Ranking nanobody variants against ketosteroid isomerase

The target is bacterial ketosteroid isomerase: MDKHTAILKKAYYAMNVRDVDTALSMMHPEVCWSNGTEGGYVQGVTNVRDYWAKQWSIIDPDVEPLQFTNEGNGKITVDVRQVIRDMHENVVSDDTLKHVFLMKDGLIASMEVHKHGN

The starting nanobody, numbered sequentially along its chain, is: EVQLLESGGGEVQPGGSLRLSCAASGFTFSAYRMSWYRQAPGKQREWVSIIRRRGIASYAESVKGRFTISRDNAKNTLYLQMSSLRAEDTAVYYCARDSPYGKAGRLDGADYWGQGTLVTVKP

Co-folded model of the target and the binder:
């Protein structure tokens, strides 16, 4: 297992147990993070922290990494199962998505969300 | 340090009731699914029940309608209310913290276990 894949596995676990500090410690301070629900991007770890806090006040996502594909040049594609529940624990979506990470100097530089299909 | 400390086990007559407690520390209790498992003498450990972060629960078929799992996230405590107890419920009961990726009802779904508390239902 390469080092970048190991870092991403730790980041997913941390996010799923709401360990924000650990998850953000794996990111570049100026990380570019996709806003998966509204489109666009969130820039910087401070803004990612705020974005997650807002999202977790209205939805309860679980994101399981299923498959990691090292594309070379620091690019890793992750197939994920994302289950989103509302605050009453009703499942509001259960999707398979792709997350595309750019790794730089052992840190997450960017993450983009792509839907499966093509 | 992660700790799970079970209590409330003991001897009980058939048809009786017990309430087990599990005090959790060393992790963010409210962010984890929590489970009860049990192991009867000479048998494999088996899943009993799981409860999600906000209280949705599932049960093994053998205990449905008789056992109720609950949690108090403010007190970092997991509970199992057992009623209508039968001789086959005699076992050591374990509190478990589930992996975020584990599937309910599987032994490999738990990533930390307590020491257990013995429940004995008299013949």
């Amino acid at each position: 297992m390469d080092k970048h894949t190991a870092i991403l596995k730790k980041a997913y676990y941390a996010m799923n147990v709401r360990d924000v500090d650990t998850a953000l410690s794996m990111m570049h301070p100026e990380v570019c993070w996709s806003n998966g629900t509204e489109g666009g991007y969130v820039q910087g770890v401070t803004n990612v922290r705020d974005y997650w806090a807002k999202q977790w006040s209205i939805i309860d996502p679980d994101v399981e990494p299923l498959q990691f594909t090292n594309e070379g040049n620091g690019k890793i594609t992750v197939d994920v199962r994302q289950v989103i529940r509302d605050m009453h624990e009703n499942v509001v979506s259960d999707d398979t998505l792709k997350h595309v990470f750019l790794m730089k100097d052992g840190l997450i530089a960017s993450m983009e969300v792509h839907k499966h299909g093509n | 340090e992660v700790q799970l400390l079970e209590s409330g086990g003991g001897e009980v007559q058939p048809g009786g009731s017990l309430r087990l407690s599990c005090a959790a520390s060393g992790f963010t209790f409210s962010a984890y699914r929590m489970s009860w498992y049990r192991q009867a003498p000479g048998k494999q450990r088996e899943w009993v029940s799981i409860i999600r972060r906000r209280g949705i629960a599932s049960y093994a078929e053998s205990v449905k309608g008789r056992f109720t799992i609950s949690r108090d996230n403010a007190k970092n405590t997991l509970y199992l209310q057992m009623s209508s107890l039968r001789a086959e419920d005699t076992a050591v009961y374990y509190c478990a913290r589930d992996s975020p990726y584990g599937k309910a009802g599987r032994l490999d779904g738990a990533d930390y276990w307590g020491q257990g508390t013995l429940v004995t239902v008299k013949p």

Every structure and every verdict on binding here comes from computation rather than measurement.

(1) What does phenylalanine do in place of the binder's Tyr101? This CDR3 tyrosine hydrogen-bonds to the target's Asn16 and the backbone of Tyr13, and rests against Glu64 and Pro65. Prediction: the variant ranks worse, and the starting design remains the incumbent. No reliable bound arrangement emerges, but the substitution removes only a hydroxyl, so that group's hydrogen bonds probably help here.

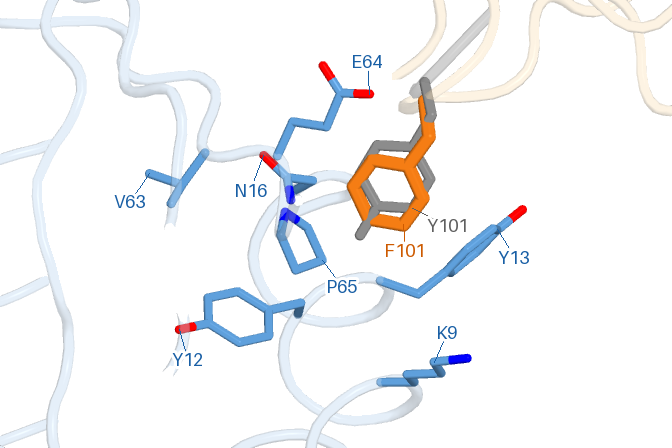
Phenylalanine (orange) in place of binder Tyr101 (gray), with target residues in blue, including Tyr13, Asn16, Glu64 and Pro65. These views use one predicted model apiece and draw its polar contacts as dashes; the description keeps to bonds found in a majority of the models.

(2) How does asparagine fare in place of Arg52, in the binder's CDR2? The arginine forms a salt bridge with target Asp62 while lying against the similarly charged target Arg85. Prediction: the substitution is expected to reduce affinity. Asparagine's contacts are uncertain. Being short and neutral, it cannot keep the salt bridge, a loss that may outweigh any relief from repulsion.

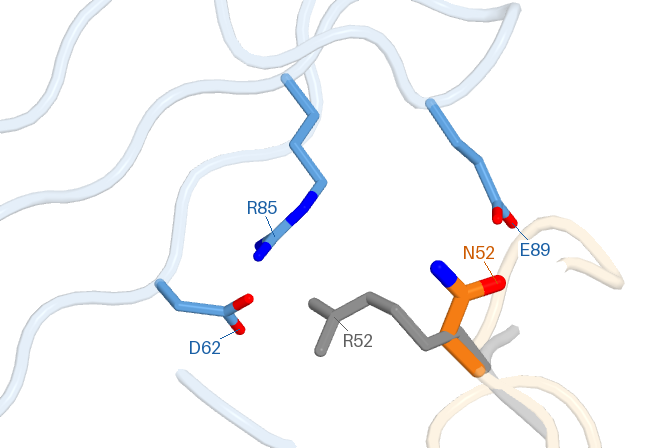
Asparagine in place of binder Arg52, overlaid on the incumbent's pose beside target Asp62, Arg85 and Glu89.

(3) What follows from arginine in place of the binder's Gly55? This CDR2 glycine only grazes target Glu89. Prediction: the variant ranks worse and cannot be placed on the target with confidence. A nearby acid does not guarantee a useful salt bridge, and the loop may depend on backbone angles that glycine adopts most easily.

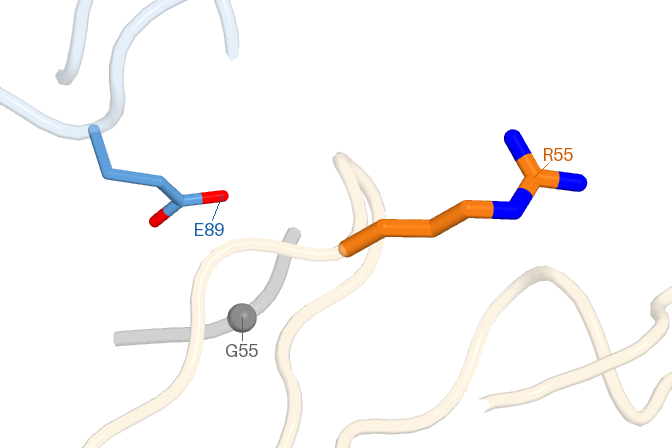
Arginine in place of binder Gly55, near target Glu89.

(4) What about asparagine in place of the binder's Tyr101, which hydrogen-bonds to target Tyr13 and Asn16 and covers Glu64 and Pro65? Prediction: this is predicted to diminish binding greatly. The model leaves the new contacts unresolved. Asparagine can form hydrogen bonds, but it lacks tyrosine's reach and broad ring, which may be why it costs more than phenylalanine.

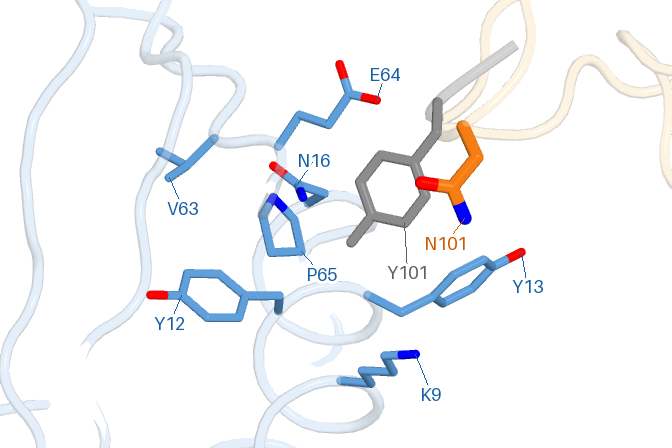
Asparagine in place of binder Tyr101, superimposed on the incumbent's pose near target Tyr13, Asn16, Glu64 and Pro65.

(5) How does the binder's CDR1 respond to isoleucine in place of Ala31? The alanine sits against target Val17 and Arg18. Prediction: the variant ranks far worse, with no trustworthy geometry for the complex. Isoleucine branches right next to the backbone and may be too bulky for the space that a methyl group occupies.

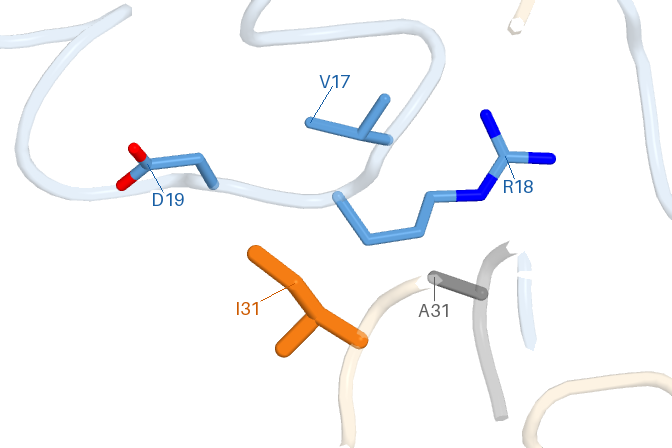
Isoleucine in place of binder Ala31, beside target Val17, Arg18 and Asp19.

(6) What happens with glutamine in place of the binder's Arg53? This CDR2 arginine forms salt bridges with target Asp60 and Asp62 and a hydrogen bond to the backbone of Asn16, close to the target's positive Arg18. Prediction: predicted affinity falls. Where glutamine would sit is unclear, but a neutral amide is probably a poorer partner for the paired aspartates.

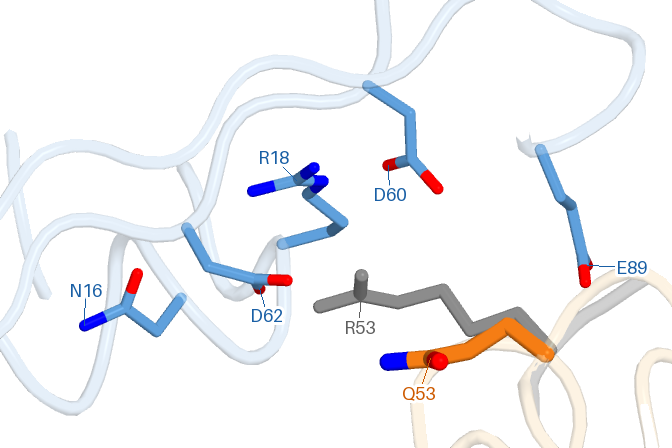
Glutamine in place of binder Arg53, overlaid on the incumbent's pose with target Asn16, Arg18, Asp60 and Asp62.

(7) What if the binder takes both asparagine in place of Gly55 and valine in place of Asp111? The glycine brushes target Glu89, and the CDR3 aspartate hydrogen-bonds to target Tyr13. Prediction: the pair is predicted to destabilize the complex severely, and gives no dependable structure. Valine's side chain cannot accept that hydrogen bond, and losing glycine may strain CDR2, but the two effects cannot be separated.

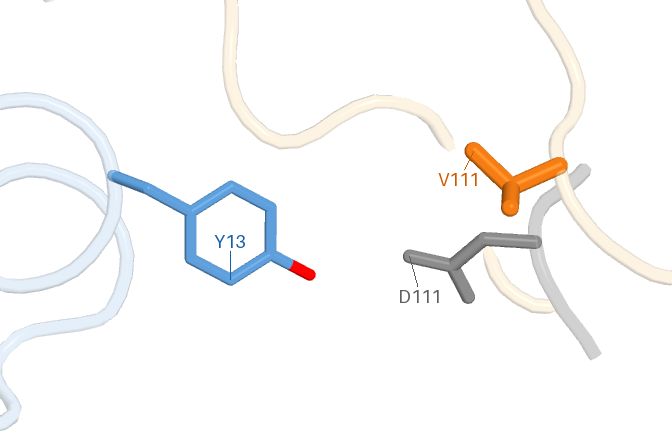
Valine in place of binder Asp111, next to target Tyr13.

(8) How does lysine compare in place of the binder's Arg52, which pairs with target Asp62 and leans on Arg85? Prediction: the variant ranks worse, and its placement is uncertain. Lysine keeps the positive charge, so charge alone seems insufficient. Like asparagine, it lacks the flat guanidinium group that lets arginine bond to a carboxylate while stacking against another arginine.

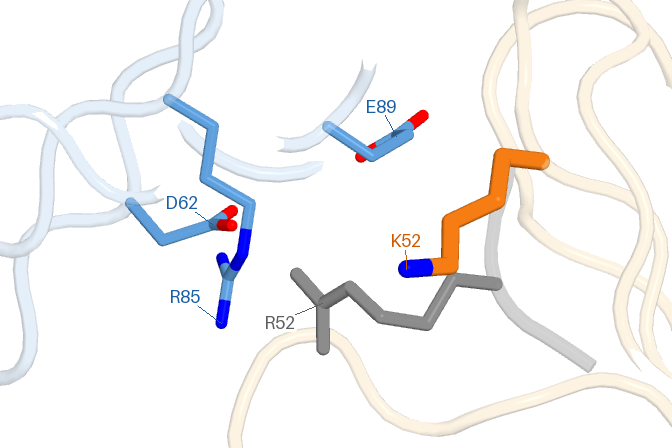
Lysine in place of binder Arg52, among target Asp62, Arg85 and Glu89.

(9) What comes of lysine in place of the binder's Tyr101? Besides bonding to target Tyr13 and Asn16, the tyrosine lies on Pro65 and the acidic Glu64. Prediction: predicted affinity falls steeply. No new contacts can be assigned with confidence. Any attraction to target Glu64 apparently fails to make up for the lost ring and hydroxyl.

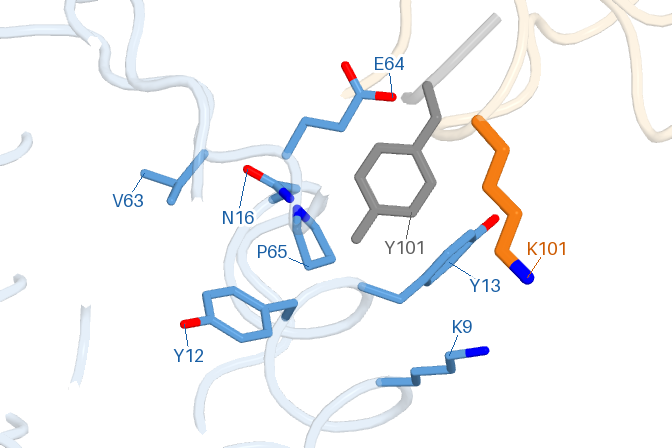
Lysine in place of binder Tyr101, superimposed on the incumbent's pose near target Tyr13, Asn16, Glu64 and Pro65.

(10) What is the effect of leucine in place of the binder's Arg54? This CDR2 residue lies across target Met87 and Glu89, and its backbone hydrogen-bonds to the latter. Prediction: the substitution is expected to reduce affinity sharply, and the model finds no convincing way to seat the binder. Leucine could suit a methionine, but the acidic surroundings probably favor a long, positive side chain.

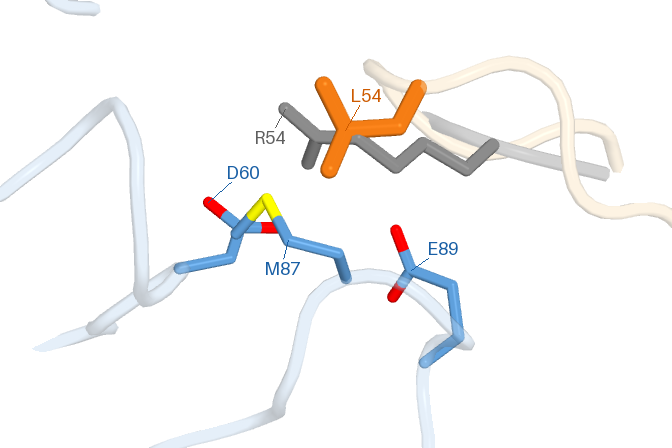
Leucine in place of binder Arg54, with target Asp60, Met87 and Glu89.

(11) How does asparagine fare in place of the binder's Ala31, which touches target Val17 and Arg18? Prediction: this is predicted to boost binding, and the variant becomes the incumbent. Asparagine keeps both contacts and adds a hydrogen bond to the backbone of target Val17. That bond, which isoleucine's side chain cannot make, is a plausible source of the gain. Elsewhere, binder Lys103 gains a salt bridge with target Glu64, while binder Arg53 loses its bond to the backbone of target Asn16.

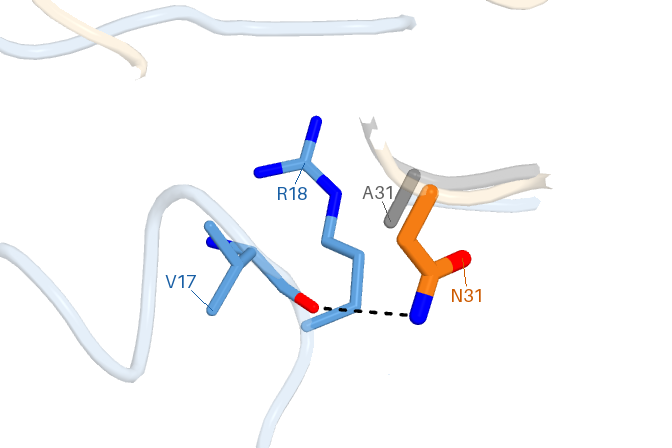
Asparagine in place of binder Ala31, beside target Val17 and Arg18.

(12) What if the binder now has valine in place of Asn31 and isoleucine in place of Tyr101? The asparagine bonds to target Val17 and touches Arg18, while the tyrosine engages target Tyr13, Asn16, Glu64 and Pro65. Prediction: the variant ranks far worse than the incumbent, and its binding mode is unresolved. Both side chains lose their hydrogen-bonding groups, and an aromatic ring goes too. Earlier variants make either substitution a plausible cause.

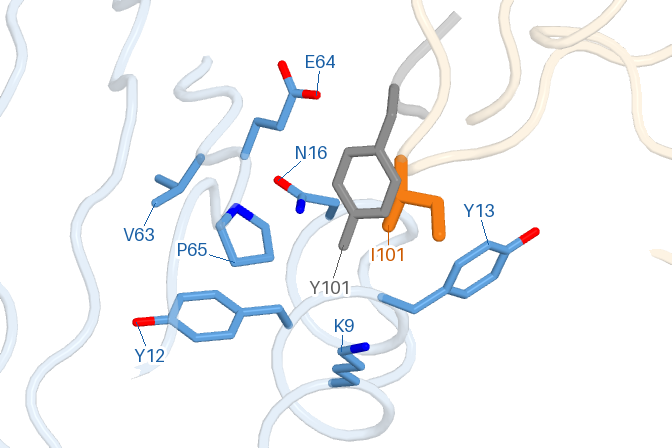
Isoleucine in place of binder Tyr101, overlaid on the incumbent's pose near target Tyr13, Asn16, Glu64 and Pro65.

(13) What does valine do in place of the binder's Pro100? This CDR3 proline nestles against Tyr13, Asn16 and Val17 on a target helix. Prediction: the substitution is predicted to destabilize the complex. Valine still meets target Tyr13 and Asn16 but loses Val17. Proline's ring probably fits this surface more closely, and its rigidity may also help position the binder's neighboring Tyr101.

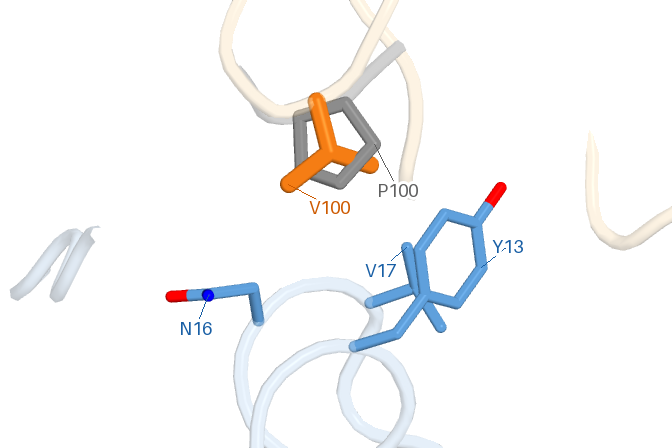
Valine in place of binder Pro100, with target Tyr13, Asn16 and Val17.

(14) What happens when the binder has glycine in place of Ile56 and alanine in place of Ser99? The CDR2 isoleucine rests on target Glu89 and hydrogen-bonds to it through the backbone, while the CDR3 serine makes no persistent target contact. Prediction: together they are expected to enhance affinity, and both join Asn31 in the new incumbent. Binder Gly56 only skims target Glu89, and binder Ala99 has no lasting contact.

Other contacts shift. Binder Tyr32 now touches target Tyr13, and binder Arg53 regains its bond to the backbone of target Asn16. Binder Tyr101 settles against target Asn16 but loses its bond to the target's Tyr13 backbone. Binder Lys103 gives up both its salt bridge with target Glu64 and its proximity to the positive target Arg81. The loops may be seating themselves more favorably, though neither substitution can be credited alone.

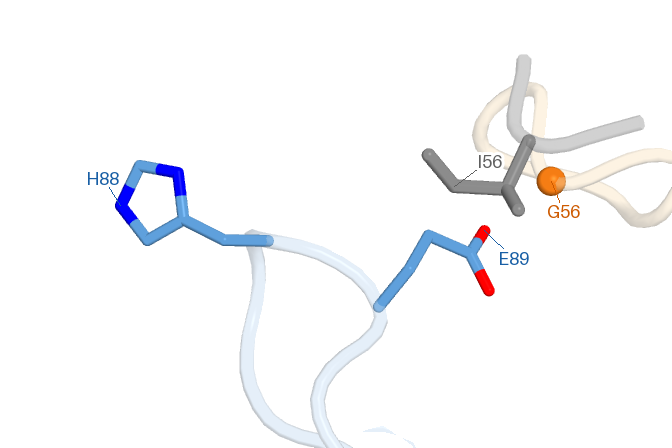
Glycine in place of binder Ile56, near target His88 and Glu89.

(15) What about isoleucine in place of the binder's Ala110, a CDR3 residue with no consistent target contact? Prediction: predicted affinity rises substantially, and this variant becomes the incumbent. Isoleucine makes no steady contact either, and two hydrogen bonds disappear, from the backbone of binder Arg54 to target Glu89 and from binder Arg97 to target Tyr13. The contacts do not explain the gain. One possibility is that the larger side chain braces CDR3 within the nanobody.

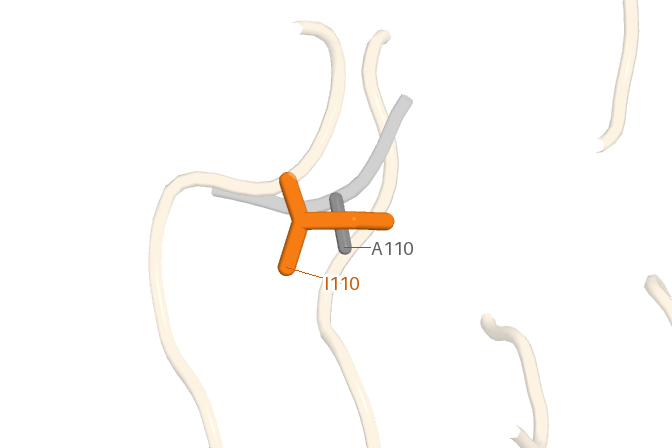
Isoleucine in place of binder Ala110, with no target residue near enough to be drawn.

The best design overall carries Asn31, Gly56, Ala99 and Ile110. It ranks far better than the start, and its interface is predicted with confidence.

Its sequence is: EVQLLESGGGEVQPGGSLRLSCAASGFTFSNYRMSWYRQAPGKQREWVSIIRRRGGASYAESVKGRFTISRDNAKNTLYLQMSSLRAEDTAVYYCARDAPYGKAGRLDGIDYWGQGTLVTVKP

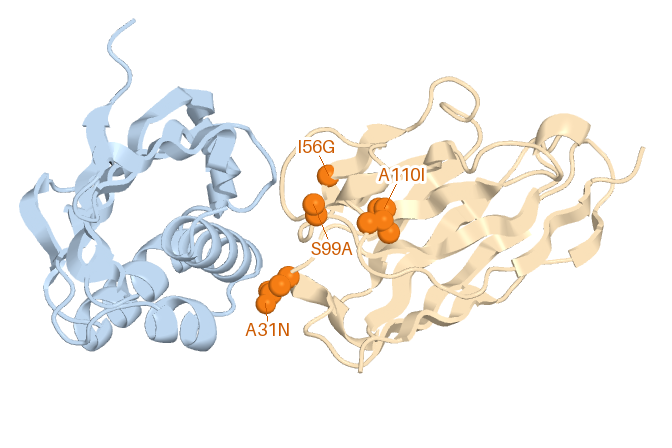
The whole final complex, with the target in pale blue, the binder in pale orange and the side chains that differ from the start as orange spheres.

What does this target want from a binder? Around the target helix bearing Tyr13, Asn16 and Val17, the predictions favor close packing with well-placed hydrogen bonds. On the binder, that means rings at Tyr32, Pro100 and Tyr101, an amide at position 31 to reach the backbone of target Val17, and probably an acceptor at position 111 for target Tyr13. Binder Tyr101 outranks every replacement tried. Its ring seems especially important, since phenylalanine costs least and the tyrosine's final contacts are all packing, against target Asn16, Glu64 and Pro65.

Facing the target's acidic residues, the predictions favor arginine at binder positions 52, 53 and 54. In the final model, Arg52 pairs with target Glu89 rather than its starting partner Asp62, Arg53 pairs with target Asp60 and Asp62, and Arg54 pairs with target Asp60 while covering Met87. Away from the main contacts, the predictions also favor the binder's Ile110 and the combination of Gly56 with Ala99.

They disfavor replacing those arginines, even with lysine at position 52, as well as removing the rings at 100 and 101 or putting a branched hydrophobic side chain at 31. Binder Gly55 also looks best left alone, despite the acid beside it.